Editing a nanobody against an SH3 domain

The target was an SH3 domain-containing protein from a bony vertebrate, and the sequence used may cover just one domain of it.

Target sequence: MELVLVQHDFEYTSKDGRLVSIKPNESYILVSRTNEHWWHVRKDLHTRPFYVPAQYVKELPTIMNTLLRWIHL

The binder was a 121-residue nanobody, which has three variable loops (CDR1, CDR2 and CDR3) on a supporting framework. Residues are numbered sequentially along each chain, without an antibody numbering scheme.

Starting design: QVQLVESGGGLVQAGGSLRLSCAASGFTFRAYVMAWYRQAPGKEREWVAAIDNIIGFTRYADSVKGRFTISRDNAKNTVYLQMNSLKPEDTAVYYCNVSAAYSDTDVEDYWGQGTQVTVSA

In silico complex, binder last:
């Protein structure tokens, strides 16, 4: 389970009407690096994934990733 | 009907400069990334540079950092690629791309027809 840390505000409404909103210093589970521009993430194991711009998030170091995975379970 | 029209390609000597343009129309995506890709003969298409429409964040492939600059004219919905210090290795067809998150499960990509850049030794 890989985690990312949000670096920038980002929000949009998807075609299905879902409001996606992320804020700096929030952490999300990385589901996939879909392409160069959009990564698939989710808040926790119980929520649907959504897309964020790849450069708006930063991969967390391995030790920080281990510490934070516990919270996202 | 998304339309992307590239222009500005041509023949230039090594060390020279060119400026590419991509005029985009026909969509109302709230959040999207515009990018340049290139494809040389016999090679796979590769990403070159990108800029988003949210805060104007720019990214570059390592092979072009310091030589190429992507920029955006928000009023014209047009992106530019300033290519300086050109090398024969930069010879390719350059494609404009719009990439948008359309749904929770799909990203949509749209492509222009490309513009040829040829760099002679």
């Amino acid at each position: 389970m890989e985690l990312v840390l949000v670096q920038h505000d980002f929000e949009y409404t998807s075609k299905d009407g879902r409001l996606v909103s992320i804020k700096p210093n929030e952490s999300y589970i990385l589901v996939s690096r879909t392409n160069e521009h959009w990564w698939h993430v989710r808040k926790d194991l119980h929520t649907r994934p959504f897309y964020v711009p790849a450069q708006y998030v930063k991969e967390l170091p391995t030790i920080m990733n281990t510490l934070l995975r516990w919270i996202h379970l | 009907q998304v339309q992307l029209v590239e222009s500005g390609g041509g023949l230039v000597q090594a060390g020279g400069s060119l400026r590419l343009s991509c005029a985009a129309s026909g969509f109302t995506f709230r959040a999207y990334v515009m990018a340049w890709y290139r494809q040389a003969p016999g090679k796979e298409r590769e990403w070159v540079a990108a800029i988003d429409n949210i805060i104007g964040f720019t990214r570059y492939a390592d092979s072009v950092k310091g030589r190429f600059t992507i920029s955006r004219d928000n009023a014209k919905n047009t992106v530019y690629l300033q290519m300086n210090s050109l090398k024969p290795e930069d010879t390719a067809v350059y494609y404009c791309n719009v990439s948008a998150a359309y749904s929770d499960t799909d990203v949509e990509d749209y492509w222009g027809q490309g513009t040829q850049v040829t760099v002679s030794a």

The site on the target included the aromatic residues F10, Y12, W38, Y51 and Y56. Around them lay polar and charged residues, among them K15, D16, R18, E36, H37, R48 and Q55. A script chose the edits, and each candidate was built on the best design so far and compared with it. Nothing was measured in a lab: every structure and outcome here was a computer prediction.

With A50Q, R59H, S99M and T105I in place, the first candidate appeared to underperform the starting design in predicted binding. The binder's S99, in CDR3, had hydrogen-bonded to target W38, and its R59, in CDR2, to target H37, Q55 and the backbone of E36. A50 and T105 had only grazed the target. Methionine lacks serine's hydroxyl and histidine lacks arginine's reach, so either edit could have cost polar contacts, but the model could not place this candidate reliably.

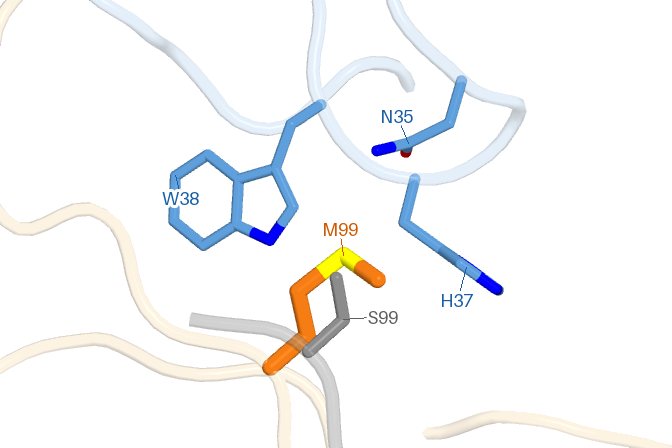
S99M beside target N35, H37 and W38, with the old side chain in gray, the new one in orange and the target's residues in blue. Only one of the repeated predictions is pictured each time, with dashes for its possible hydrogen bonds; the text goes by what most predictions agree on, which may be fewer bonds.

The next candidate combined R30L, F57N, N97D and S103G, which appeared in the model to impair binding. Its position on the target was uncertain. Of the four original residues, only F57 in CDR2 had made substantial contact, resting against target H8, Q55 and Y56. A small, polar asparagine would plausibly cover that patch less well, though the other edits may have contributed.

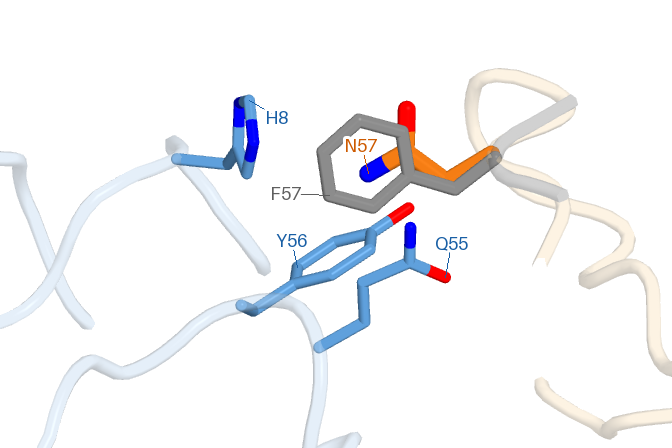
F57N near target H8, Q55 and Y56.

By the model's reckoning, the variant with I54V and R59Q was a weaker binder than the starting design. No trustworthy complex emerged. Both edits shortened CDR2 side chains: I54 had lain against target F10 and Y56, and R59 had reached target E36, H37 and Q55. Valine offers less hydrophobic surface and glutamine has no charge, and either loss might have mattered.

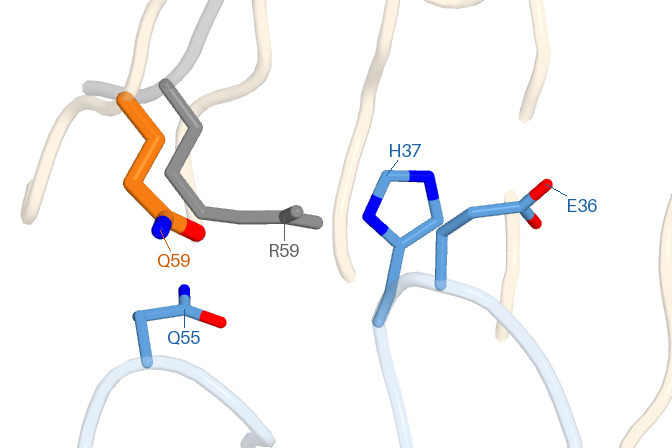
R59Q near target E36, H37 and Q55.

I'd call F57Y with V107P about neutral for predicted binding. In CDR3, proline sat against target W38 and Y51 just as valine had. Tyrosine at 57 kept the contact with target Q55 but lost H8 and Y56. Elsewhere, the binder's D52 gained a hydrogen bond to target Q55 while R59 lost one. The gains and losses seemed to cancel, and the starting design stayed.

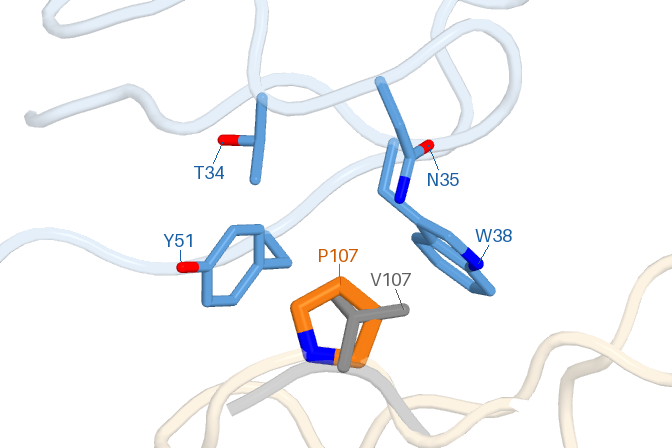
V107P among target T34, N35, W38 and Y51.

With R30Y, S99G, S103N and D104N in place, the binder was predicted to fall short of the starting design. D104, in CDR3, had formed salt bridges with target R18 and R48, despite lying near the like-charged target D16. Asparagine has a similar shape but no charge, and glycine at 99 removed the hydroxyl by target W38. Both were plausible costs, although the new pose was too uncertain to confirm either.

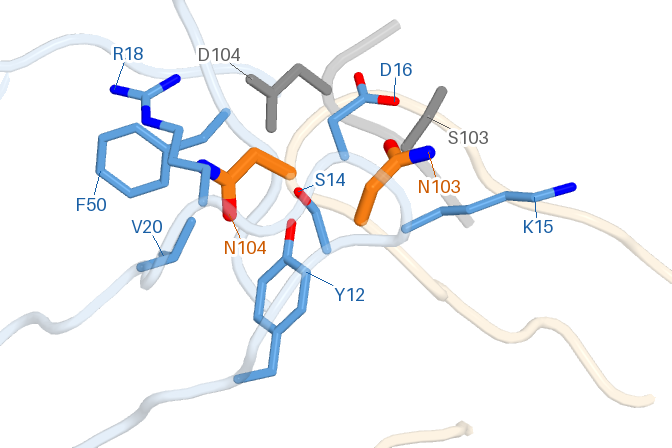
D104N and S103N laid onto the earlier design's pose, near target Y12, S14, K15, D16, R18, V20 and F50.

Modeled next were S99T and D104A, and together they appeared to weaken binding. The model did not settle on a complex. Alanine could not replace the binder's salt bridges to target R18 and R48. Threonine kept a hydroxyl at 99 but added a methyl group, which may have been awkward so close to target W38.

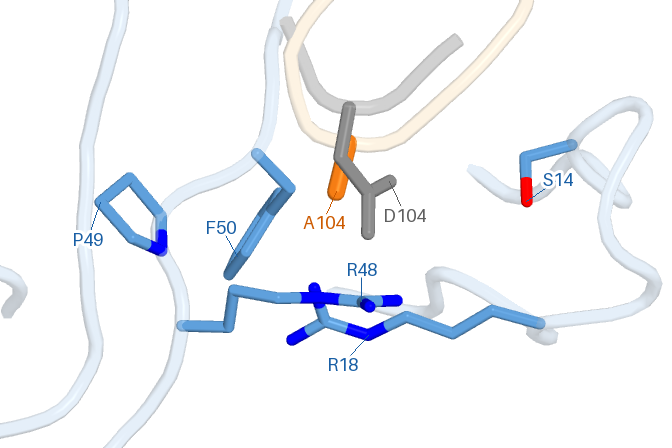
D104A near target S14, R18, R48, P49 and F50.

By the model's reckoning, the D106Y variant was a stronger binder than the starting design. This CDR3 residue had brushed target Y51 as aspartate, and as tyrosine it brushed target K15 and Y51. Such faint contacts did not explain the gain. D106Y was carried forward in the new best design so far.

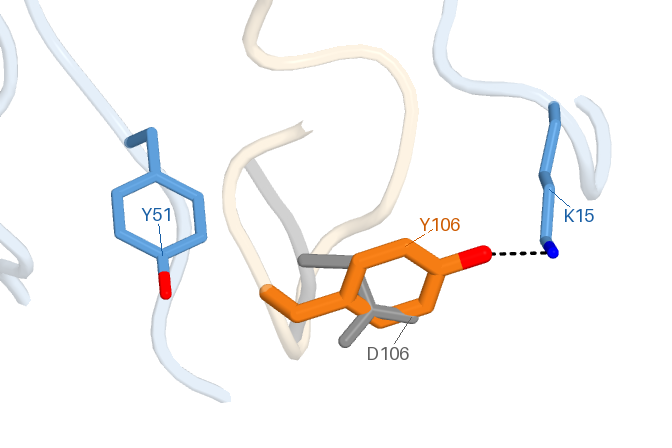
D106Y near target K15 and Y51.

I'd call D104S with D109Y a heavy loser for predicted binding. The candidate had no dependable pose. D109, also in CDR3, had hardly reached target N35, so the more obvious suspect was the loss of the binder's charge facing target R18 and R48. Still, the two edits were not separated.

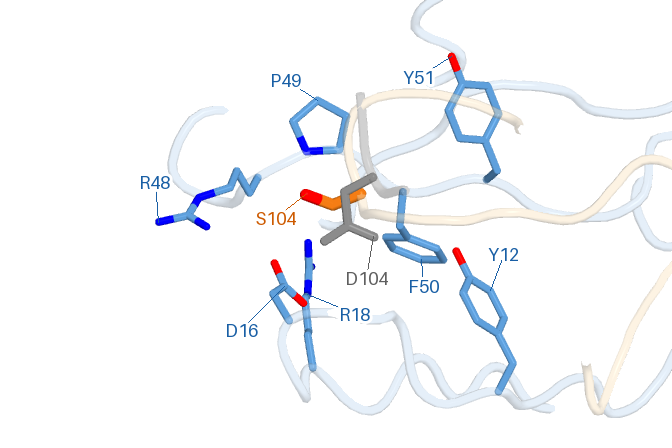
D104S near target Y12, D16, R18, R48, P49, F50 and Y51.

With A31L and D109Y in place, the binder appeared to bind less well in the model than the best design so far. A31, in CDR1, had rested on target F10, and leucine may have been too large there. With no clear placement of the candidate, though, D109Y could equally have been responsible.

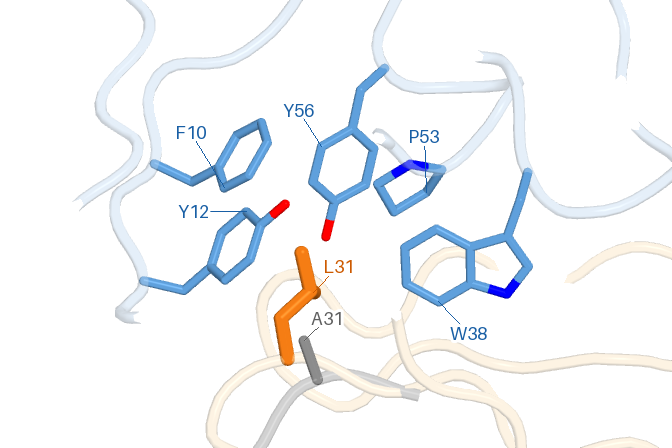
A31L among target F10, Y12, W38, P53 and Y56.

Modeled on its own, A31M appeared to impair binding. Methionine kept alanine's contact with target F10 and extended to target Y12 and W38, so touching more of the target did not make a better design. The contacts did not show why, but this result and the leucine candidate both fit a preference for a small residue at 31.

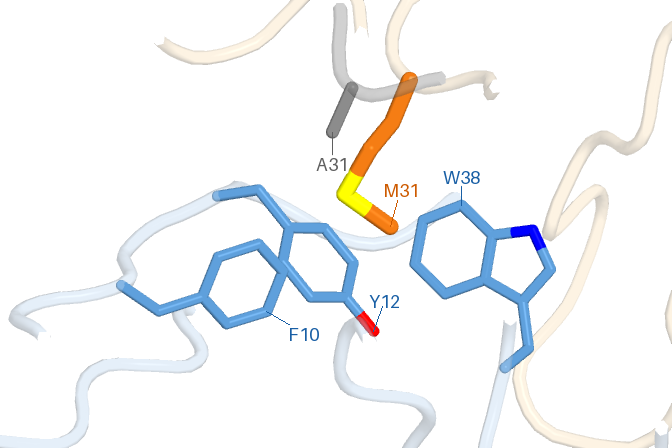
A31M against target F10, Y12 and W38.

By the model's reckoning, the variant with Y32F, R59A, N97I and A101V was a much weaker binder than the best design so far. It could not be positioned with confidence. The binder's Y32 and N97 had been marginal at the interface, but R59A removed a side chain that hydrogen-bonded to target E36 and H37. In CDR3, A101 had nestled against target W38 and Y51, with a backbone hydrogen bond to Y12, and branched valine may have fitted there poorly.

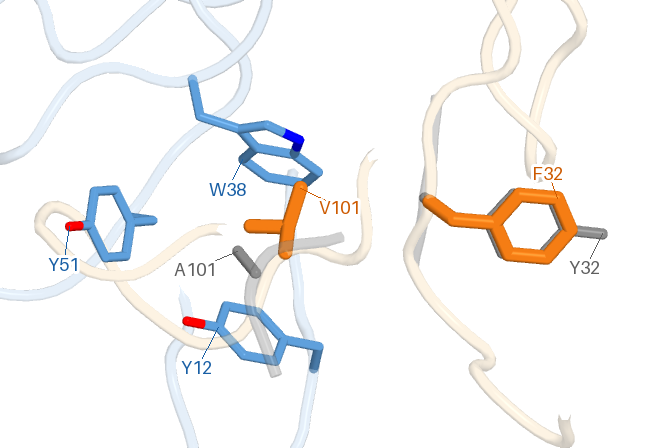
A101V and Y32F laid onto the earlier design's pose, near target Y12, W38 and Y51.

I'd call A101W a loser for predicted binding. The model no longer found a convincing complex, and this time only one edit could be responsible. Aromatic rings often pack well together, but the space alanine occupied among target Y12, W38 and Y51 was probably too tight for tryptophan.

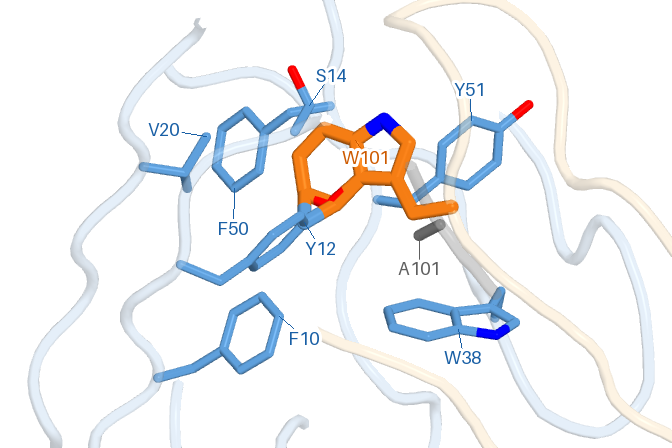
A101W among target F10, Y12, S14, V20, W38, F50 and Y51.

With I54G, F57I, A101V and T105S in place, predicted binding fell far below that of the best design so far. Glycine removed the side chain that had covered target F10 and Y56, F57I altered the neighboring CDR2 contact, and valine again added a branch beside target W38. T105 had bonded to target Y51 through its backbone, which serine could in principle also do. The pose was unreliable, and no single edit could be blamed.

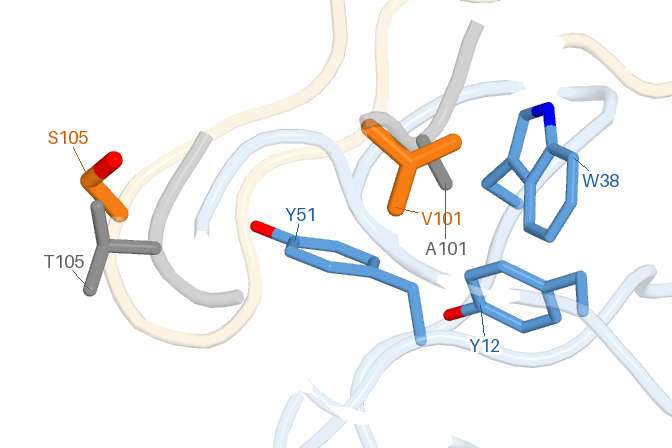
A101V and T105S near target Y12, W38 and Y51.

The following model carried only S99L, which appeared to impair binding severely and left the complex poorly defined. In the best design so far, the binder's serine hydrogen-bonded to target N35 and W38. Leucine is larger and has no polar group on its side chain. Together with the methionine, glycine and threonine candidates, this suggested that the position needed both a hydroxyl and very little bulk.

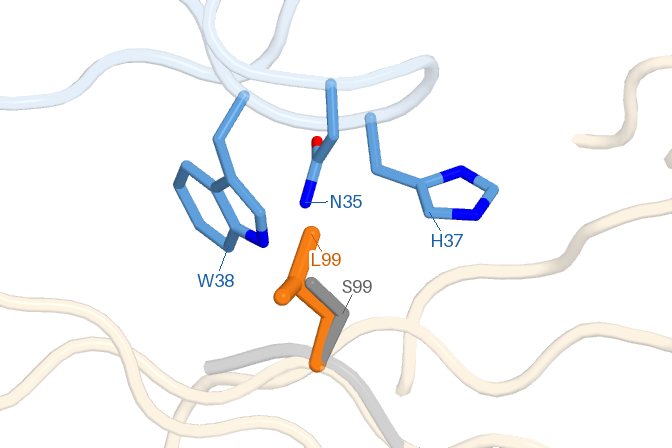
S99L laid onto the earlier design's pose, near target N35, H37 and W38.

By the model's reckoning, the variant with Y32R, N97S, Y106I and V107T bound far more weakly than the best design so far. Its placement was doubtful too. Threonine put a polar group where the binder's V107 had met the rings of target W38 and Y51, and Y106I removed the tyrosine that had helped earlier. The residues at 32 and 97 had made little contact, but those edits could not be cleared either.

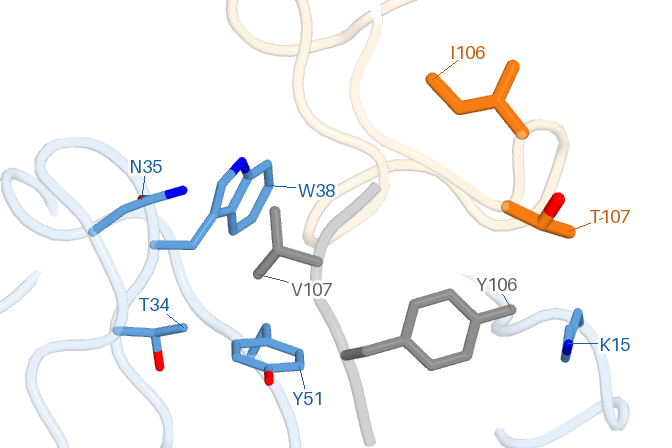
V107T and Y106I laid onto the earlier design's pose, near target K15, T34, N35, W38 and Y51.

I'd call A101P with Y106H a winner for predicted binding. Proline kept alanine's contacts with target W38 and Y51, packed against Y12 in place of the old hydrogen bond, and made a backbone hydrogen bond with target K15. H106 bonded through its backbone to target Y51. CDR1 gained contacts too, with T28 and F29 meeting target K15 and R30 meeting target T13, although the binder's S99 lost a hydrogen bond to target W38. A compact, rigid proline may have suited this aromatic cluster, but the credit belonged to the pair, and both edits were carried forward.

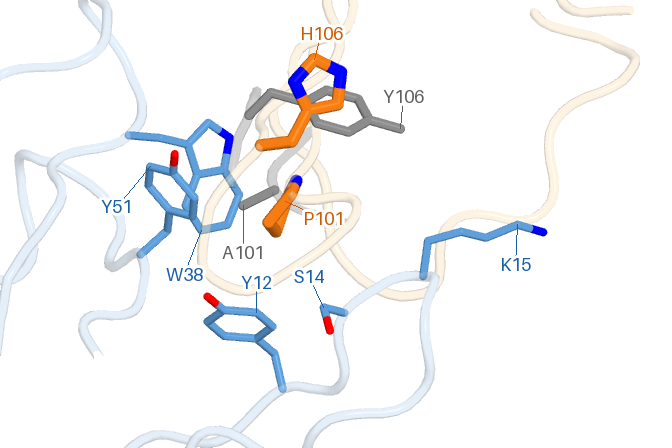
A101P and Y106H near target Y12, S14, K15, W38 and Y51.

With I55R in place, the binder was predicted to underperform the best design so far by a wide margin. Isoleucine, in CDR2, had lain against target H8 and Y56, with a backbone hydrogen bond to Y56. Arginine kept only H8. The recent CDR1 contacts with target K15 and T13 also vanished, suggesting that the whole binder had shifted.

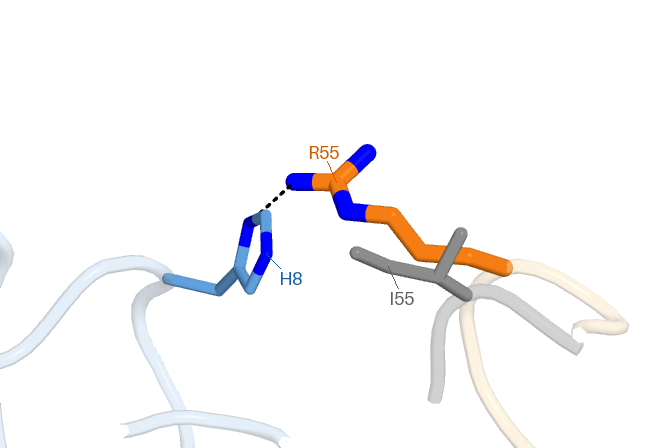
I55R near target H8, with the old binder laid onto the new pose.

Modeled together, F29Y, R30E, I55R and F57I appeared to enhance binding. In this setting R55 retained both target H8 and Y56, including the backbone hydrogen bond. I57 kept phenylalanine's contacts with those two residues and added packing and a backbone hydrogen bond to target Q55. In CDR1, Y29 stayed against target K15, while E30 lay on target Y12 and hydrogen-bonded to the backbone of T13. In the framework, W47 gained contact with target E36 as Y37 lost it. The effect of arginine at 55 evidently depended on the other edits. Perhaps the smaller residue at 57 made room for it, but no variant tested that alone. All four edits were kept.

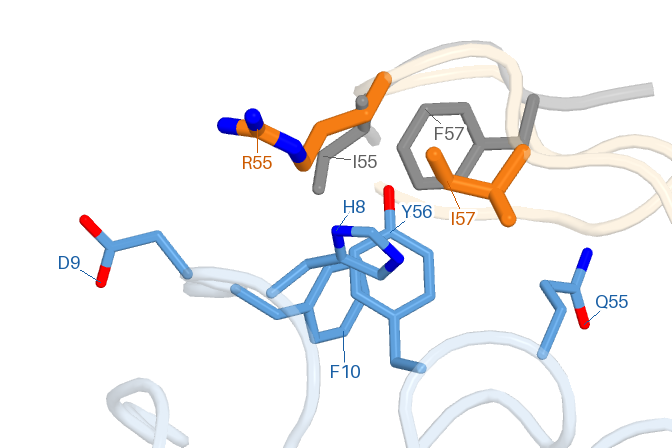
I55R and F57I near target H8, D9, F10, Q55 and Y56.

That candidate was the best design overall. It differed from the start by F29Y, R30E, I55R, F57I, A101P and D106H (by way of tyrosine). Its predicted binding was far better than the starting design's, though the modeled interface was only moderately confident.

Final design: QVQLVESGGGLVQAGGSLRLSCAASGFTYEAYVMAWYRQAPGKEREWVAAIDNIRGITRYADSVKGRFTISRDNAKNTVYLQMNSLKPEDTAVYYCNVSAPYSDTHVEDYWGQGTQVTVSA

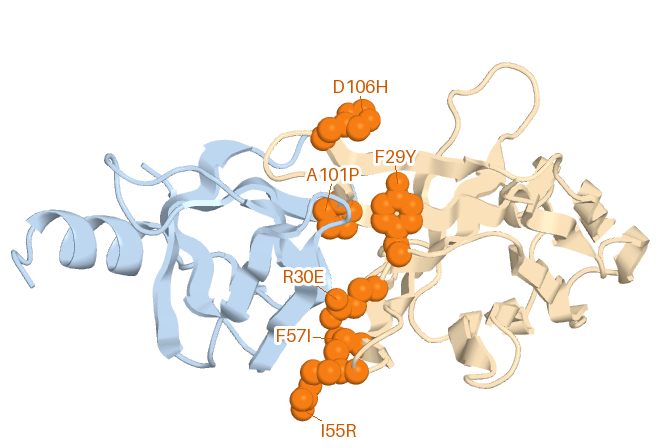
The whole final complex, with the target in pale blue, the binder in pale orange and the side chains that differ from the start as orange spheres.

For this target, the predictions favored compact binder side chains around the aromatic cluster of target Y12, W38 and Y51. That meant serine at 99 to hydrogen-bond to W38, proline or alanine at 101, alanine at 31, and a nonpolar valine, or possibly proline, at 107. At 106, tyrosine and later histidine accompanied gains. The predictions also favored keeping D104 opposite target R48 and R18, R59 opposite target E36, and I54 against target F10, although none of these was edited alone.

At the edges, the favored design covered target H8, Q55 and Y56 with R55 and I57, and met target Y12, T13 and K15 with Y29 and E30. Those four residues were supported only as a set. The clearest things to avoid, by these predictions, were bulky side chains at 31, 99 and 101, and arginine at 55 without its companion edits. Removing the charge at 59 or 104 also looked risky.